The starting design was a 68-residue minibinder, two helices joined by a long loop, with no reliably modelled position on its target, a serine protease inhibitor from Candolleomyces. All structures and binding outcomes here were estimated by computation, and none was measured.

Target sequence: MTLENGTYIIINQLTKGPIGGAEQVGDLSKVISLPGGVRPPLWKLTKERDGLYRLTQEPGAPVEIDRLLFLSDRDEDKDRATWKVEHVPQQGRNAYIITNAKSDGPSSGWVVTDYELYTQVAVRPLIVFPTYPPRYPPGEVFDIVRVNSDDDAN

Starting binder sequence: MSEIKKEYEKVMNEFIKDVKKNGDKASDIVPRVPPGFFESLKTKKALELQLKLLKEGYKEYKKEVKNQ

Here is the predicted structure of the unmutated complex.
Amino acid sequence: MTLENGTYIIINQLTKGPIGGAEQVGDLSKVISLPGGVRPPLWKLTKERDGLYRLTQEPGAPVEIDRLLFLSDRDEDKDRATWKVEHVPQQGRNAYIITNAKSDGPSSGWVVTDYELYTQVAVRPLIVFPTYPPRYPPGEVFDIVRVNSDDDAN
Amino acid sequence: MSEIKKEYEKVMNEFIKDVKKNGDKASDIVPRVPPGFFESLKTKKALELQLKLLKEGYKEYKKEVKNQ
Repeated sequence: MTLENGTYIIINQLTKGPIGGAEQVGDLSKVISLPGGVRPPLWKLTKERDGLYRLTQEPGAPVEIDRLLFLSDRDEDKDRATWKVEHVPQQGRNAYIITNAKSDGPSSGWVVTDYELYTQVAVRPLIVFPTYPPRYPPGEVFDIVRVNSDDDAN
Repeated sequence: MSEIKKEYEKVMNEFIKDVKKNGDKASDIVPRVPPGFFESLKTKKALELQLKLLKEGYKEYKKEVKNQ
């Protein structure tokens, strides 16, 4: 299943809450887990080719720095917004894993490792359970849900 | 090494042994502890959660194998 170009919220299955950048300091902000009651940050997704998507939370690109996920406004990071987004329908209609686009070895991906709110999303090699089909721990799985399938009038 | 870390490694090792014993041909689908995994967990509570999640995944794997 292919994600259409558009605006989405990204919800982690472990915390059941949205993720997004907060507390921008300079050109970076941390991508963190947020409470379910807050207004969810909006992510723009643009398909580049099979399984690869450009993700941005205006204007930041999601980049890994030292195994942690940041949104970066830096010019040198504008090309780092591309990630592999793979559907895992066995874990939900809108369930996906998000992994490094350049990895040929074990995939490093977005993971939330704790229920504690405001925990920064990590970028780590993923744990996979070899069921048929394969399954992932819920901290590694994100619901990517399109917002406003109509227009922004409402 | 904490007691919870030791238990995690024990459960993971049992899981890996069962996957290999059952003759699964999916070579890239063997569970493992990722590099830096324990260092990334800041609290005992986070590690306890990860152990719970591993046990649940292993339990689901065993159910699926038994039903095959």

Every edit was made in the binder, on the running best at the time.

## Design 1: position 15

Predicted affinity following F to A at position 15 turned out lower. This removed an aromatic ring from the first helix, but neither version had a dependable pose, so contacts could not explain the drop.

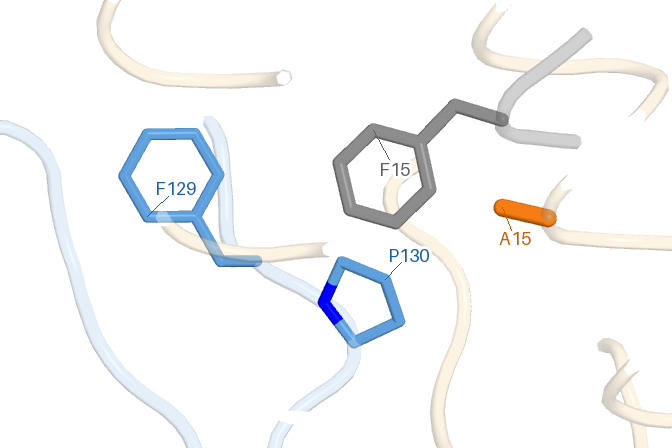
F to A at position 15 near target F129 and P130, with the old side chain gray, the new one orange and target residues blue. These views use one predicted model apiece and draw its polar contacts as dashes; the text follows the consensus of the predictions, so the two can differ.

## Design 2: positions 53, 54 and 60

Against the running best, L to M at position 53, L to Y at position 54 and E to L at position 60 lowered predicted affinity. These second-helix edits left the binder's placement uncertain, with no contacts to interpret.

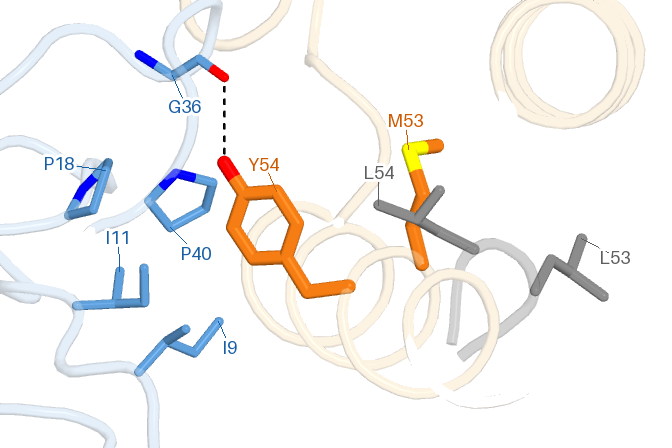
L to M at position 53 and L to Y at position 54, with target I9, I11, P18, G36 and P40.

## Design 3: positions 26 and 41

With A to N at position 26 and L to I at position 41, predicted binding improved, and both loop edits were carried forward. The binder now had a credible pose. However, I41 only grazed target T113 and N26 had no consistent partner, so their contacts did little to explain the gain.

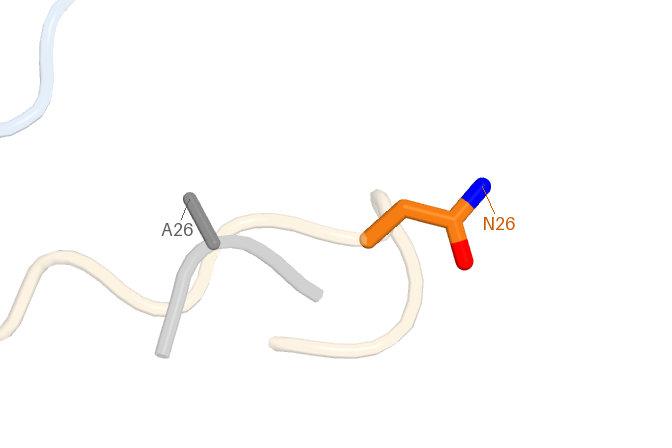
A to N at position 26, with no target residue close enough to draw.

## Design 4: position 24

D to Y at position 24 left the binder stronger in prediction, and the edit was kept. The loop aspartate had made no lasting contact, whereas tyrosine brushed target P130 and Y132. Binder N26 also came to rest against P130, while E64 stopped packing against Y132. Replacing a charge with a ring may have helped the loop settle beside this proline-rich stretch.

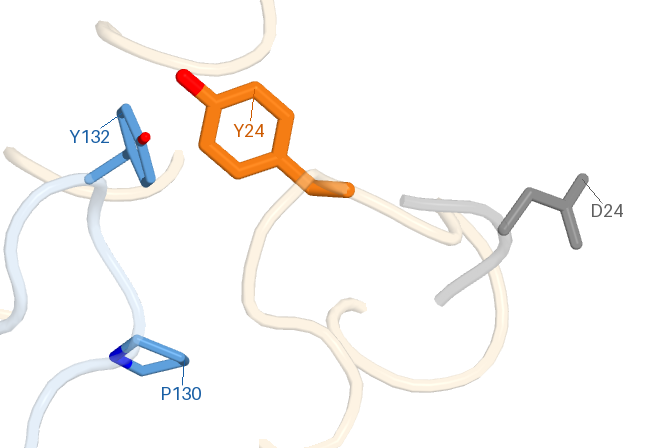
D to Y at position 24, with target P130 and Y132.

## Design 5: positions 37 and 40

The form with F to Y at position 37 and S to K at position 40 was predicted to grip much less tightly. In the loop, F37 had lain against target R124 and I127, with S40 lightly touching T113 and R124. The variant had no clear pose. A long, positive lysine might have been unwelcome beside that arginine, though the edits were not separated here.

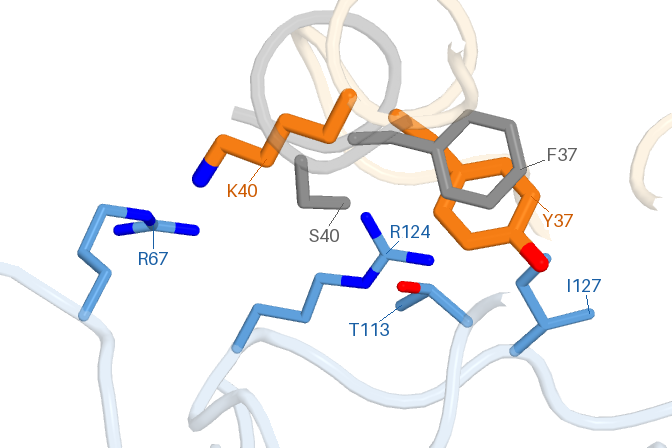
F to Y at position 37 and S to K at position 40, with target R67, T113, R124 and I127.

## Design 6: position 34

Predicted affinity after P to M at position 34 fell sharply. The proline had nestled against target P125 and I127, and with methionine the pose became unreliable. Proline restricts the backbone, so it probably shaped the loop as well as supplying nonpolar contact.

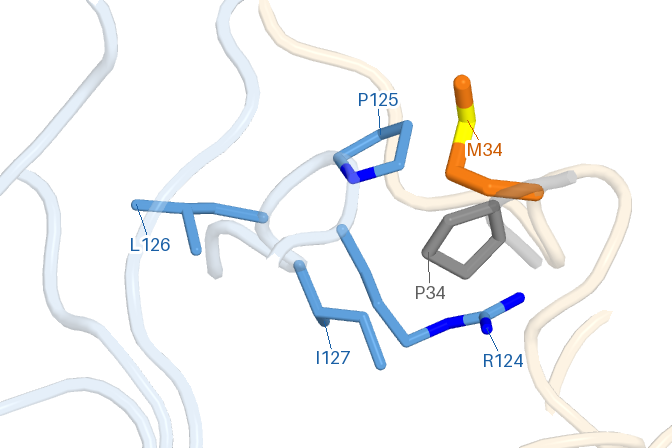
P to M at position 34, with target R124, P125, L126 and I127.

## Design 7: position 64

Relative to the running best, E to K at position 64 greatly lowered computed affinity. From the second helix, E64 had leaned on target T131 and hydrogen-bonded to the backbone of Y132. Lysine's side chain cannot accept a hydrogen bond as glutamate's can, which may explain why the binder no longer docked convincingly.

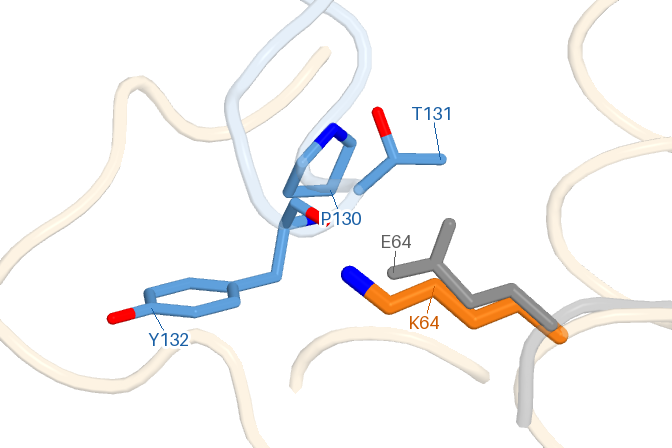
E to K at position 64, overlaid on the earlier pose, with target P130, T131 and Y132.

## Design 8: positions 26 and 54

With N to H at position 26 and L to F at position 54, predicted binding worsened greatly. Binder N26 had sat against target P130 and hydrogen-bonded to the T131 backbone, while L54 had skimmed F129. No dependable pose remained. Histidine may have missed that bond, or phenylalanine may have crowded the surface.

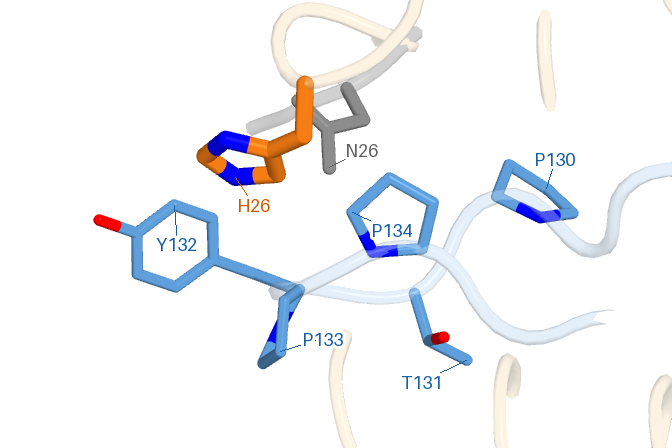
N to H at position 26, with target P130 through P134.

## Design 9: position 37

F to Y at position 37, on its own, left the binder weaker in prediction. Tyrosine kept phenylalanine's contact with target I127 but lost that with R124, suggesting that the added hydroxyl fitted poorly. The drop was smaller than in design 5, so the lysine at position 40 had probably added to the damage there.

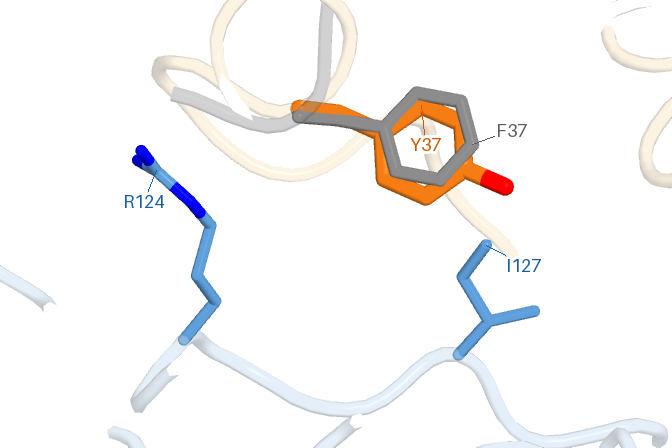
F to Y at position 37, with target R124 and I127.

## Design 10: positions 15, 54 and 61

The form with F to K at position 15, L to I at position 54 and Y to H at position 61 had a far looser predicted grip and no settled pose. Binder F15 had covered target F129 and P130, Y61 had met P130 and T131, and L54 had grazed F129. A charge beside this nonpolar patch was a plausible cost, but no edit could be singled out.

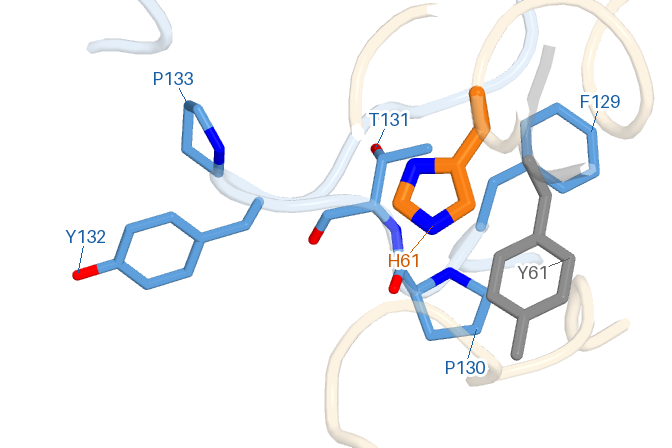
Y to H at position 61, overlaid on the earlier pose, with target F129 through P133.

## Design 11: positions 26, 32 and 43

Following N to T at position 26, R to W at position 32 and T to S at position 43, predicted affinity turned out much lower, and the pose was uncertain. Binder R32 and T43 had only brushed target I127 and D114, respectively. The shorter threonine may have missed N26's bond to the T131 backbone, although the bulky tryptophan was also a suspect.

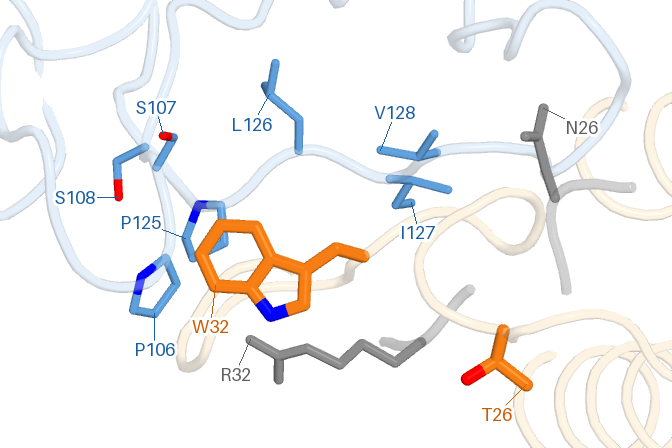
N to T at position 26 and R to W at position 32, overlaid on the earlier pose, with target residues including P106, I127 and V128.

## Design 12: position 31

Compared with the running best, P to N at position 31 steeply reduced predicted affinity. The loop proline had pressed against target P130, whereas asparagine merely skimmed V128. Binder L54 gained packing against F129, but K25 lost Y132, and N26 lost both P130 and its bond to T131. A polar side chain here seemed to loosen the neighboring loop.

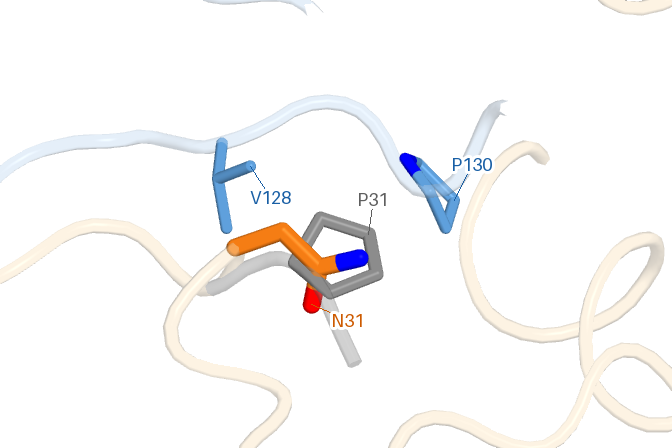
P to N at position 31, with target V128 and P130.

## Design 13: position 32

With R to K at position 32, predicted binding held about level, and the running best kept its arginine. Both side chains were long and positive and only glanced off target I127, so the exchange probably mattered little.

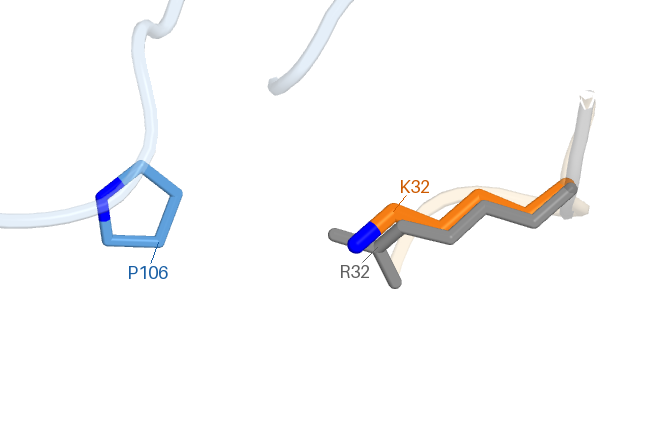
R to K at position 32, with target P106.

## Design 14: position 31

P to M at position 31 made the binder stronger in prediction and was carried forward. Methionine retained proline's contact with target P130 and also reached F129. Taken with the asparagine result, this suggested that the site needed nonpolar surface more than proline's rigidity.

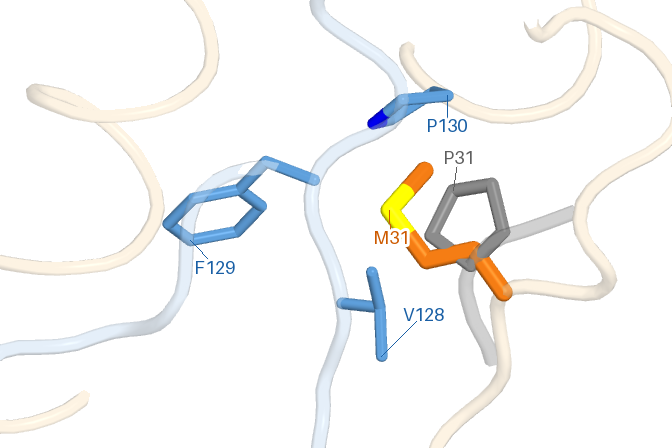
P to M at position 31, with target V128, F129 and P130.

## Design 15: positions 33, 49 and 57

The form with V to L at position 33, L to I at position 49 and G to A at position 57 was predicted to hold the target far less tightly. Binder L49 had rested on target L14, D114 and Y115, G57 had lightly met F129, and V33 had lacked a regular partner. The variant had no trustworthy pose, leaving the cause unclear.

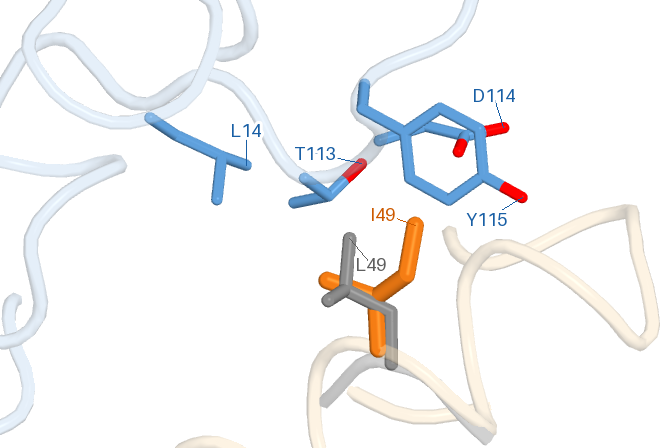
L to I at position 49, overlaid on the earlier pose, with target L14, T113, D114 and Y115.

## Design 16: positions 49, 53 and 57

After L to I at position 49, L to S at position 53 and G to A at position 57, predicted affinity turned out much higher, and all three second-helix edits were kept. I49 retained target L14 and Y115 but let go of D114. Where L53 had leaned on target P138, serine lightly touched F129 and Y136 through P138. A57 brought a methyl group against F129.

Binder S40 gained packing and a backbone hydrogen bond with target T113, and K42 met D114. Binder Q50 lost its bond to the T113 backbone, and Y61 left P130 and T131. The smaller serine may have let the helix reseat. Since design 15 shared I49 and A57, the contrast pointed to including serine 53, omitting leucine 33, or both.

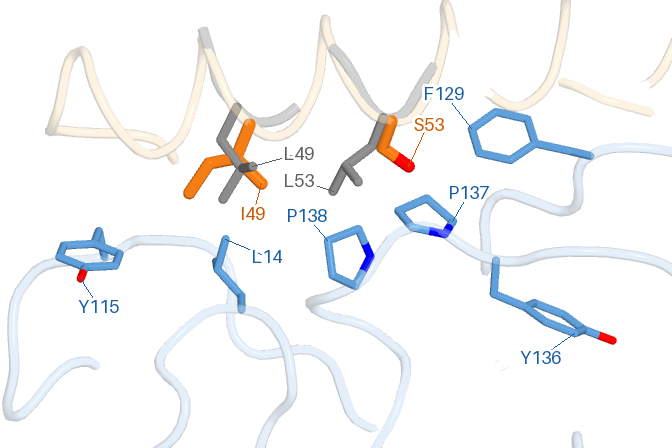
L to I at position 49 and L to S at position 53, with target L14, Y115, F129 and Y136 through P138.

## Design 17: position 54

Against the running best, L to K at position 54 cut predicted affinity severely. Leucine had by now been packing against target F129, and with lysine the binder had no reliable placement. Burying a charge in this nonpolar contact was probably costly.

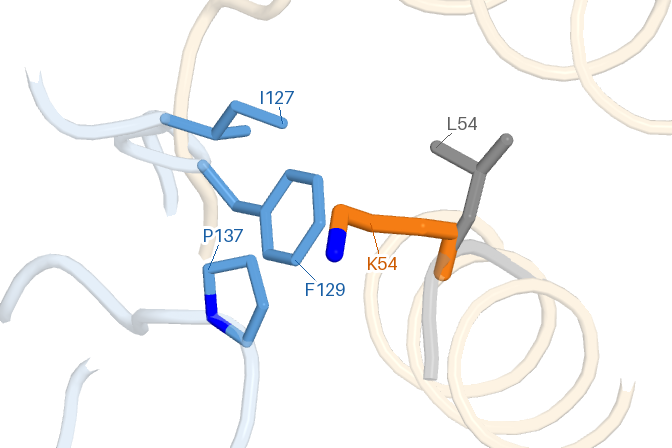
L to K at position 54, overlaid on the earlier pose, with target I127, F129 and P137.

## What the predictions favored

Design 16 was the overall best, with a confidently modelled interface and far stronger predicted binding than the start. It carried Y24, N26, M31, I41, I49, S53 and A57.

Final binder sequence: MSEIKKEYEKVMNEFIKDVKKNGYKNSDIVMRVPPGFFESIKTKKALEIQLKSLKEAYKEYKKEVKNQ

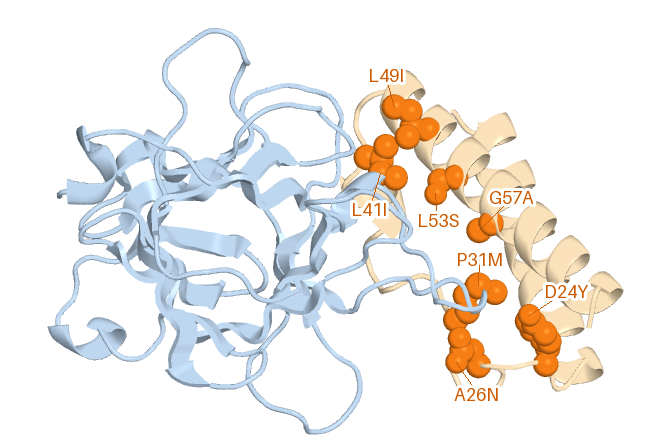
The final complex, with the target pale blue, the binder pale orange and side chains that differ from the start as orange spheres.

The predictions favored nonpolar cover for target F129 and P130, supplied by binder F15, V19, I29, M31, L54 and A57. Beside this patch, they favored proline at position 34 against target P125 and I127, and phenylalanine at position 37 against I127. Tyrosine suited position 24, and a small serine at position 53 belonged to the best combination.

Polar residues suited the edges. Binder N26 and E64 hydrogen-bonded to the target backbone at T131 and Y132. On the other flank, binder S40, K42, T43 and K45 bonded to the target's T113 to Y115 stretch, with S40 also reaching R124, while A46 and I49 lay against Y115.

Edits to avoid, according to these predictions, were asparagine at position 31, methionine at 34, tyrosine at 37, and lysine at 54 or 64. Replacing F15 or N26 also looked risky, though that evidence came from uncertain poses or combined edits.